Side-chain swaps in a minibinder against Mini-ribonuclease 3

A phenylalanine on one helix of the target, Mini-ribonuclease 3 from Alicyclobacillus, lay among side chains from three helices of the starting 81-residue minibinder. All structures and binding outcomes described here were computed by structure prediction, and none was measured in an assay.

Target sequence: MIGDVWSGLRKDWMTPLVYAFVGDAVWEVYVRAHVLAKGAGKMRDIHLRCSRYSRASAQASVLRFLESRLTEEEKEWVRRGRNAKSGHVPKNADLMEYRYSTAFEALLGHLSVDGQNQRLEYIVQSALAWLDEQDHH

Starting binder sequence: SRVFDILIAIYAAQLAFYRAFDDDDDDVEDLAEIISSHPDLTPEEQAQYAFYFFKRHRSARALEVFLIFLRRMNEEEEAQQ

Computed backbone of the complex, before any changes:
């Protein structure tokens, strides 16, 4: 299980941002697996297909979709991840992408580090399926 | 810390993968200098800034920049130990 990578680590010092770094790495593994399962191609094409799922804009959209499906505990992790330092946000940044992509990844990072592997799988597969439906149009 | 060591290794491996086929991304050309020259950013804020642009662009150059600031964040945390 991907969550086993984090076994035995102390969590009391981890900030929402550090959880988001974990969550981005976890998401990338699932995205690559998803893209490869849908069909082979040249490595450059696989990278480009993966980036459509892994970009901040995709992550922010996914979180908006998922919010009503989250438990109260998970919503709290999302709120902590959304607590971006908006006064330090880059001038050209999309504030919603900035806050919501980090919140999505903080949630995934938390689920992974905490060992909630079945819940992580459900959230990830729901997100990937929804993103695929968005490409229909 | 051990978490940062793992993350640095993961993102460094991802960078090697990106470099195999990634094109130049002019949108992030001066990103490292822009972040480093900002007078009010802490190491954590610098890393968060770089992380956002990495997620926005998903390019080798943006990941290089993120790794610079991730390593600096790790160094700062260790110095406070």
């Amino acid at each position: 299980m991907i969550g086993d990578v984090w076994s035995g680590l102390r969590k009391d010092w981890m900030t929402p941002l550090v959880y988001a770094f974990v969550g981005d790495a976890v998401w990338e593994v699932y995205v690559r697996a998803h893209v490869l399962a849908k069909g082979a191609g040249k490595m450059r094409d696989i990278h480009l297909r993966c980036s459509r799922y892994s970009r901040a804009s995709a992550q922010a959209s996914v979180l908006r979709f998922l919010e009503s499906r989250l438990t109260e505990e998970e919503k709290e992790w999302v709120r902590r991840g959304r607590n971006a330092k908006s006064g330090h946000v880059p001038k050209n940044a999309d504030l919603m992408e900035y806050r919501y992509s980090t919140a999505f990844e903080a949630l995934l990072g938390h689920l992974s580090v905490d060992g909630q592997n079945q819940r992580l799988e459900y959230i990830v597969q729901s997100a990937l399926a929804w993103l695929d439906e968005q490409d229909h149009h | 810390s051990r978490v940062f060591d793992i993350l640095i290794a993961i993102y460094a491996a991802q960078l090697a993968f990106y470099r195999a086929f990634d094109d130049d991304d002019d949108d992030v050309e001066d990103l490292a200098e822009i972040i480093s020259s900002h007078p009010d950013l802490t190491p954590e804020e610098q890393a968060q800034y770089a992380f956002y642009f990495f997620k926005r662009h998903r390019s080798a150059r943006a990941l290089e920049v993120f790794l610079i600031f991730l390593r600096r964040m790790n160094e700062e945390e260790e110095a406070q130990q």

That phenylalanine was target F21, distinct from the binder's own F21. Each design was built on, and compared with, the best one so far, termed the reference. Swap positions always refer to the binder.

Design 1. For E to L at position 44 with K to F at position 55, the predicted verdict on binding was strongly unfavorable. In helix 3, binder E44 had hydrogen-bonded to target T15, while binder K55 had hydrogen-bonded to target S101 and T102 and formed a salt bridge with E105. Neither hydrophobic side chain could supply those bonds, a plausible cause of the loss. The variant could not be placed reliably on the target, and the starting design remained the reference.

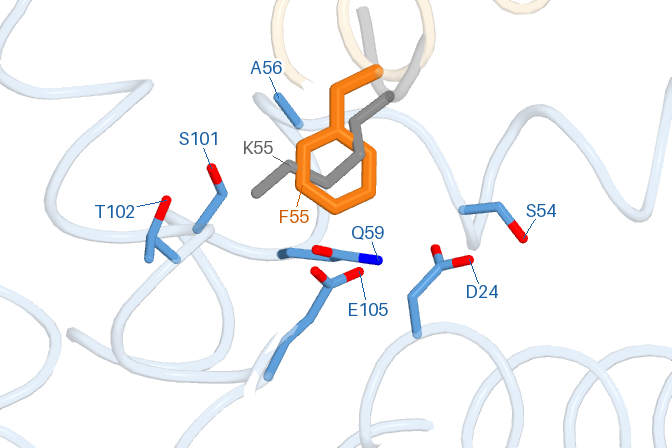
K to F at position 55 near target S101, T102 and E105, with the old side chain gray, the new one orange and target residues blue. Throughout, dashed lines are the polar contacts of just the one model drawn; the discussion ignores those that don't recur across predictions.

Design 2. Calculations indicated that F to Y at position 17 with F to N at position 21 was about neutral toward complex formation. In helix 1, binder Y17 lay against target R32 and M43 as the phenylalanine had. Binder N21 kept target M43 and H47 but lost R44. A ring at position 21 therefore seemed dispensable. The reference was unchanged.

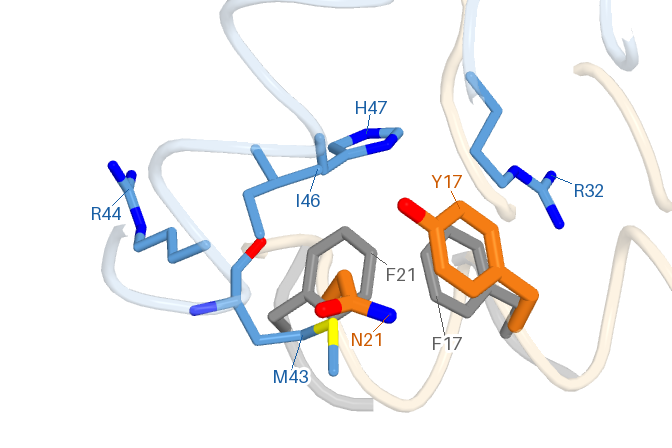
F to Y at position 17 and F to N at position 21, with target R32, M43, R44 and H47.

Design 3. Swapping Y to F at position 18 and F to N at position 21 had little effect on predicted affinity. Binder F18, in helix 1, still rested on target H47, suggesting that the hydroxyl was not needed. Binder N21 this time retained target M43, R44 and H47 and added a hydrogen bond to the R44 backbone. Neither swap was kept.

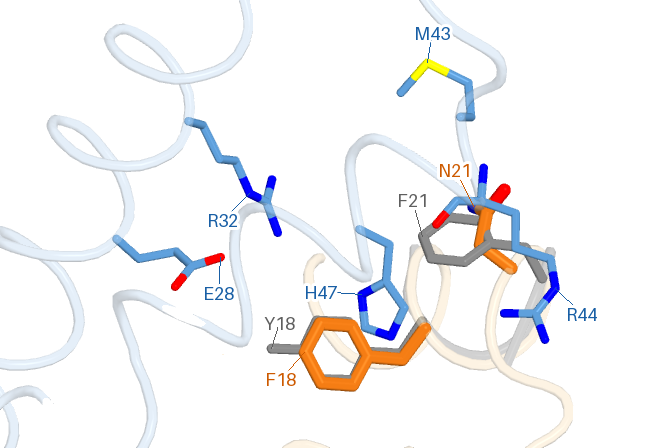
Y to F at position 18 and F to N at position 21, with target M43, R44 and H47.

Design 4. With E to D at position 45 and Q to D at position 48, modelled binding strengthened. Both sat in helix 3. Binder E45 had contacted target K85 and hydrogen-bonded to H88, whereas D45 only grazed H88. Binder D48 kept the glutamine's packing on target L17 and Y98 and gained a hydrogen bond to Y98. The short carboxylate at position 48 may have suited that hydrogen bond, although neither swap was tested alone. This design became the reference.

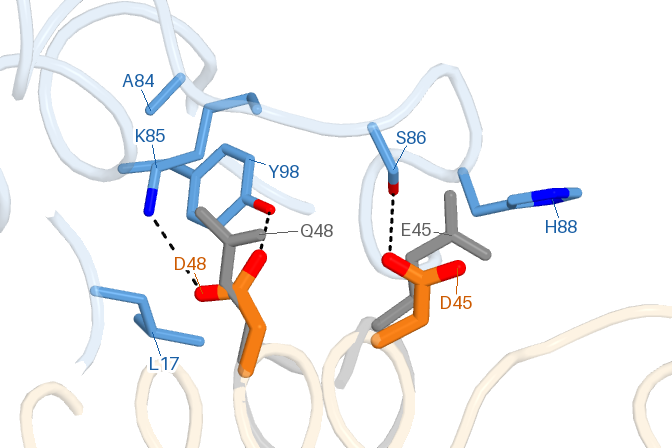
E to D at position 45 and Q to D at position 48, with target L17, K85, H88 and Y98.

Design 5. There was reason to expect much weaker binding from D to N at position 23 with F to V at position 66. Binder D23, in a loop, had only brushed target R44, and N23 made no lasting contact. Binder V66, in helix 4, still touched target F21, but valine probably fitted against that ring less well than phenylalanine. Loss of the loop's negative charge could also have contributed. Both swaps were discarded.

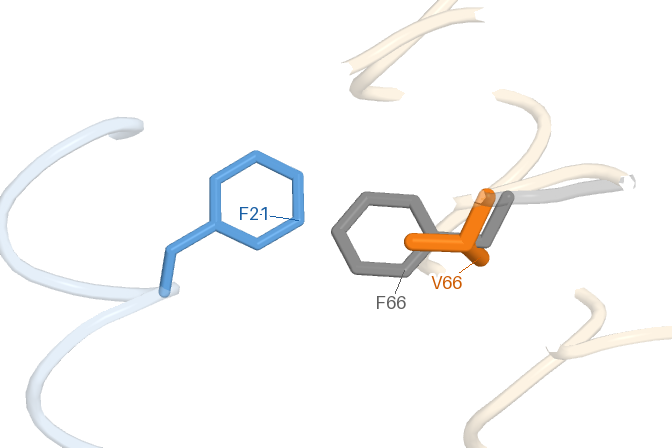
F to V at position 66, with target F21.

Design 6. The effect of Y to R at position 11 with K to Q at position 55 was a sharp reduction in predicted binding. No dependable arrangement of the complex emerged. Binder Y11, in helix 1, had hydrogen-bonded to target D24 and the F21 backbone, and arginine replaced its ring with a flexible, charged chain. Glutamine at position 55 could still form hydrogen bonds, but no salt bridge with target E105. Together with design 1, this hinted that the lysine mattered, though it was never changed alone. The reference stood.

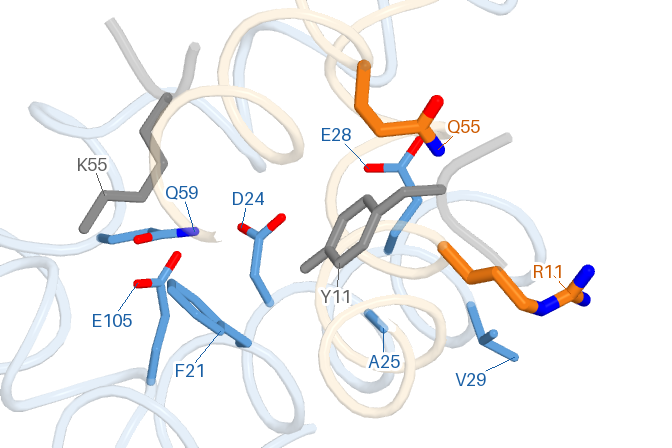
Y to R at position 11 and K to Q at position 55, laid onto the earlier design's pose, with target F21, D24, Q59 and E105.

Design 7. For Y to F at position 18 with F to Y at position 66, the computed verdict was highly unfavorable. The variant had no trustworthy binding position. Binder Y18 had rested on target H47, and binder F66 on target F21. Because F18 had been tolerated in design 3, suspicion fell on Y66, whose hydroxyl may have been hard to accommodate among the nonpolar side chains around target F21. Neither swap was retained.

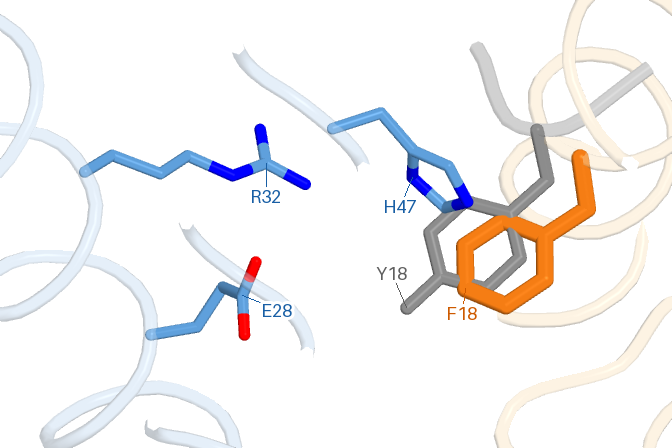
Y to F at position 18, with target E28, R32 and H47.

Design 8. Calculations showed Y to F at position 11 with Q to T at position 14 to be roughly neutral toward binding. Binder F11 lost the tyrosine's hydrogen bonds but packed against target D24, so the ring may have mattered more than the hydroxyl. Nearby in helix 1, binder Q14 had contacted target E28, whereas T14 merely skimmed target R32. Binder R58 gained a salt bridge with target E28, possibly in compensation. The reference did not change.

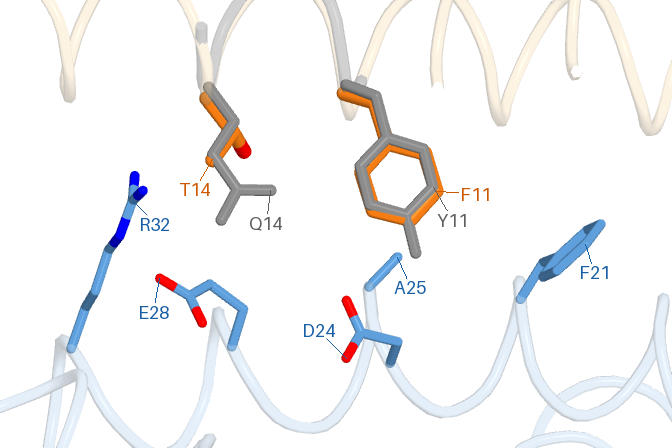
Y to F at position 11 and Q to T at position 14, with target F21, D24, E28 and R32.

Design 9. Swapping L to F at position 70 and M to R at position 73 greatly reduced predicted affinity. In helix 4, binder F70 still packed on target F21. Binder M73 had lightly touched target V18 and F21, and R73 lightly touched T15 and V18. Elsewhere, binder F4 lost target W13, and binder E44 lost its hydrogen bond to target T15. Extra bulk or charge beside this nonpolar patch may have shifted the binder. The design was set aside.

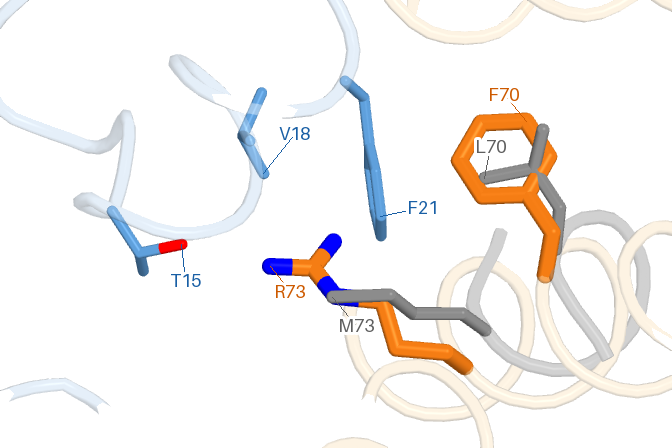
L to F at position 70 and M to R at position 73, with target T15, V18 and F21.

Design 10. With L to S at position 7 and Y to L at position 18, modelled binding weakened substantially. Binder L7, in helix 1, had covered target F21 and V22, but the small, polar serine reached only F21. Binder L18 still met target H47. The start of helix 1 also lost packing on target L9 and W13. Poorer hydrophobic cover at position 7 was a likely cause, although losing the ring at position 18 may have added to it. The reference was kept.

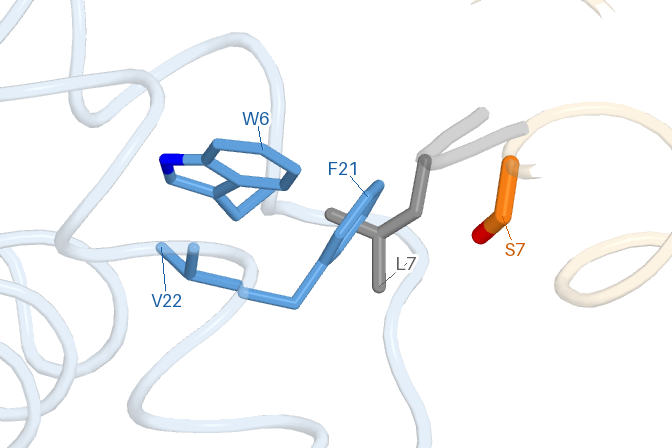
L to S at position 7, with target W6, F21 and V22.

Design 11. Much weaker binding was expected from V to E at position 3 with L to Y at position 70. Binder V3, in helix 1, had nestled against target L9, W13 and M14. E3 lost M14 and brought a charge into these nonpolar surroundings. Binder Y70 stayed on target F21, but the contacts of binder F4 with target W13 and binder E44 with target T15 were disrupted as in design 9. That recurrence suggested that a ring at position 70 was too bulky. Neither swap was carried forward.

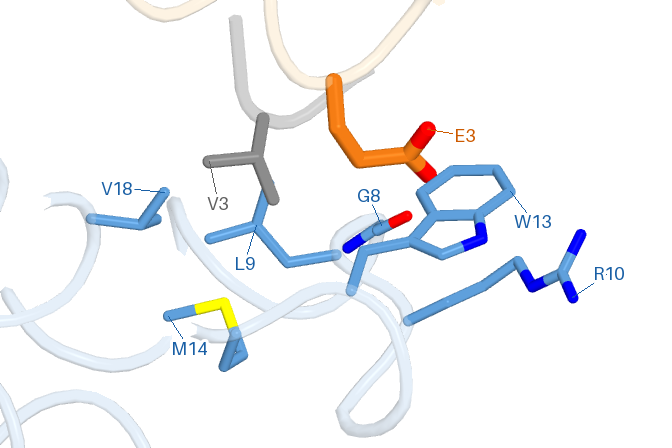
V to E at position 3, with target L9, W13 and M14.

Design 12. Changing F to K at position 17 and E to R at position 77 left predicted binding essentially as it was. Binder K17 gave up packing on target R32 and M43 and placed a positive charge near R32. In helix 4, binder R77 lay against target W13, which E77 had scarcely reached. Arginine often packs well on tryptophan, so the effects may have offset each other, or both may have been small. The reference remained design 4.

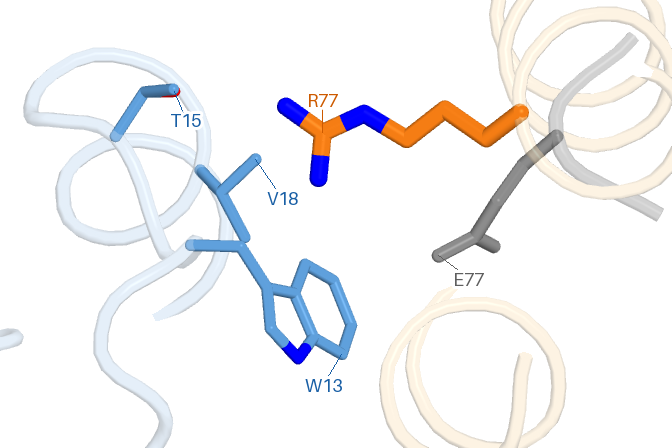
E to R at position 77, with target W13, T15 and V18.

Design 13. For R to D at position 2 with L to W at position 41, the predicted verdict was favorable. Binder D2 lost the arginine's hydrogen bond to the target S7 backbone but stayed against L9. In a binder loop, W41 kept the leucine's packing on target H88 and added a hydrogen bond to it. The indole offered a broad face and a hydrogen-bond donor, while aspartate can stabilize the start of a helix, so either swap could have helped. This design became the reference.

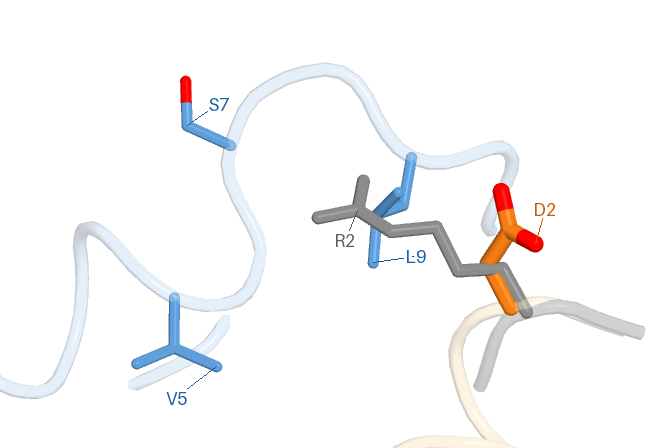
R to D at position 2, with target V5, S7 and L9.

Design 14. Calculations indicated that F to E at position 17 with D to E at position 45 was approximately neutral toward complex formation. Binder E17 exchanged ring packing on target R32 and H47 for a salt bridge with R32, while keeping M43. Binder E45 packed on and hydrogen-bonded to target H88, as D45 did in the current reference. Binder D48 lost a salt bridge with target R99, perhaps cancelling any gain. Both swapped positions appeared permissive, and the reference stood.

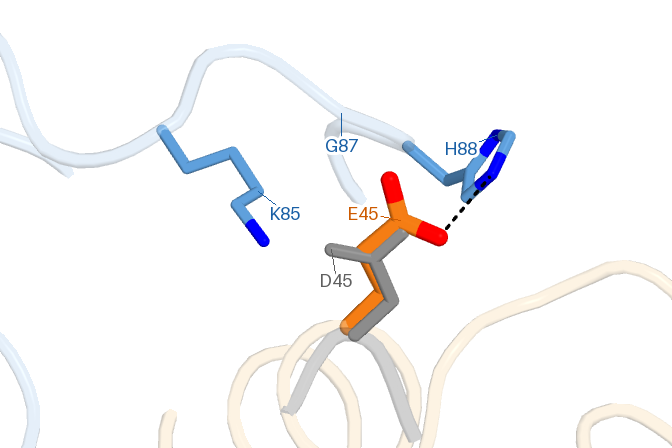
D to E at position 45, with target K85, G87 and H88.

Design 15. Swapping Y to K at position 18 and E to L at position 77 reduced predicted affinity. Binder K18 made only glancing contact with target H47, where the tyrosine had packed. Binder L77 stayed on target W13 but lost the glutamate's salt bridge with target R10. Since arginine had been tolerated at position 77, albeit in an earlier reference, the missing ring at position 18 was the likelier cause. Both swaps were dropped.

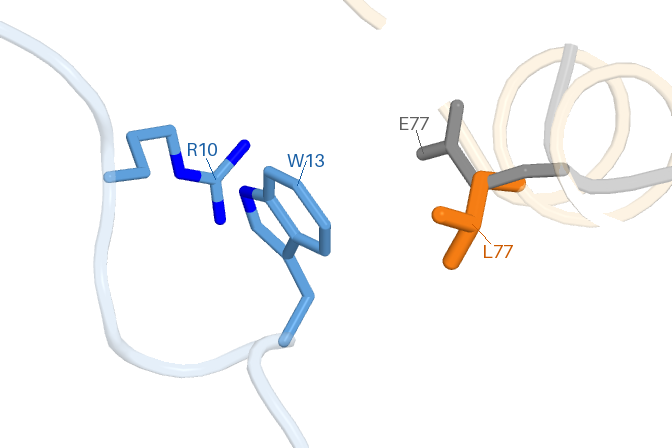
E to L at position 77, with target R10 and W13.

Design 16. With Y to G at position 52 and F to W at position 54, modelled binding weakened. In helix 3, binder Y52 had packed on target V89, D94 and Y98, whereas glycine left only a faint contact with Y98. Binder W54 gained a hydrogen bond to target D24, which F54 had hardly reached. That bond apparently did not make up for the lost packing, and glycine may also have loosened the helix. The reference was retained.

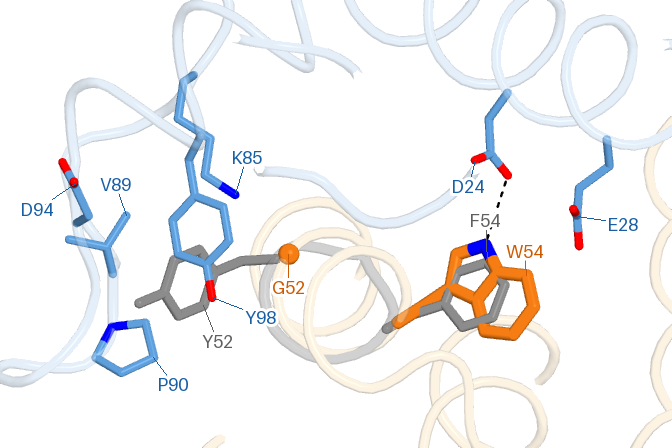
Y to G at position 52 and F to W at position 54, with target D24, V89, D94 and Y98.

Design 13 was the best overall, with a confidently modelled interface and better predicted binding than the start. It carried R to D at position 2, L to W at position 41, E to D at position 45 and Q to D at position 48.

Final binder sequence: SDVFDILIAIYAAQLAFYRAFDDDDDDVEDLAEIISSHPDWTPEDQADYAFYFFKRHRSARALEVFLIFLRRMNEEEEAQQ

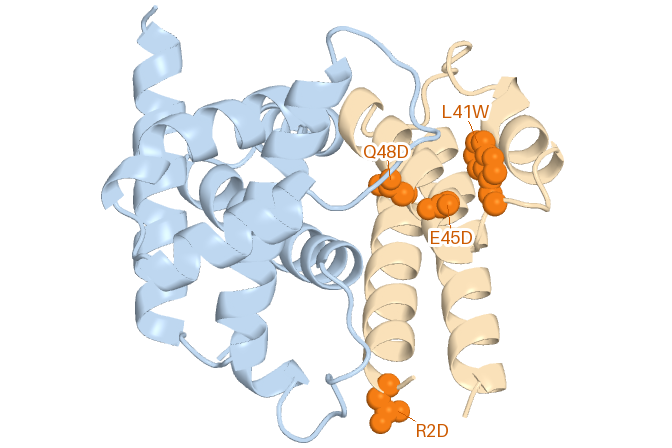
The final complex, with the target pale blue, the binder pale orange and the side chains that differ from the start as orange spheres.

Because swaps came in pairs, the preferences of single positions remained inferences. The predictions favored closely fitting nonpolar side chains on the target's hydrophobic patch: binder V3 against target L9, W13 and M14, and binder L7, F66 and L70 around target F21. They also favored aromatic rings at binder position 11 beside target D24, position 18 on target H47 and position 52 on target Y98.

Among polar contacts, the predictions favored keeping binder K55 at target E105 and binder E44 at target T15. Binder R58, never swapped, formed salt bridges with target D24 and E105. Predicted gains came with binder D48 at target Y98, paired with D45, and with binder W41 at target H88, paired with D2. Binder positions 17, 21 and 45 tolerated change. The predictions argued against adding charge or bulk at the hydrophobic patch, shrinking its contacting side chains, placing a hydroxyl at binder position 66, or removing the positive charge at binder position 55.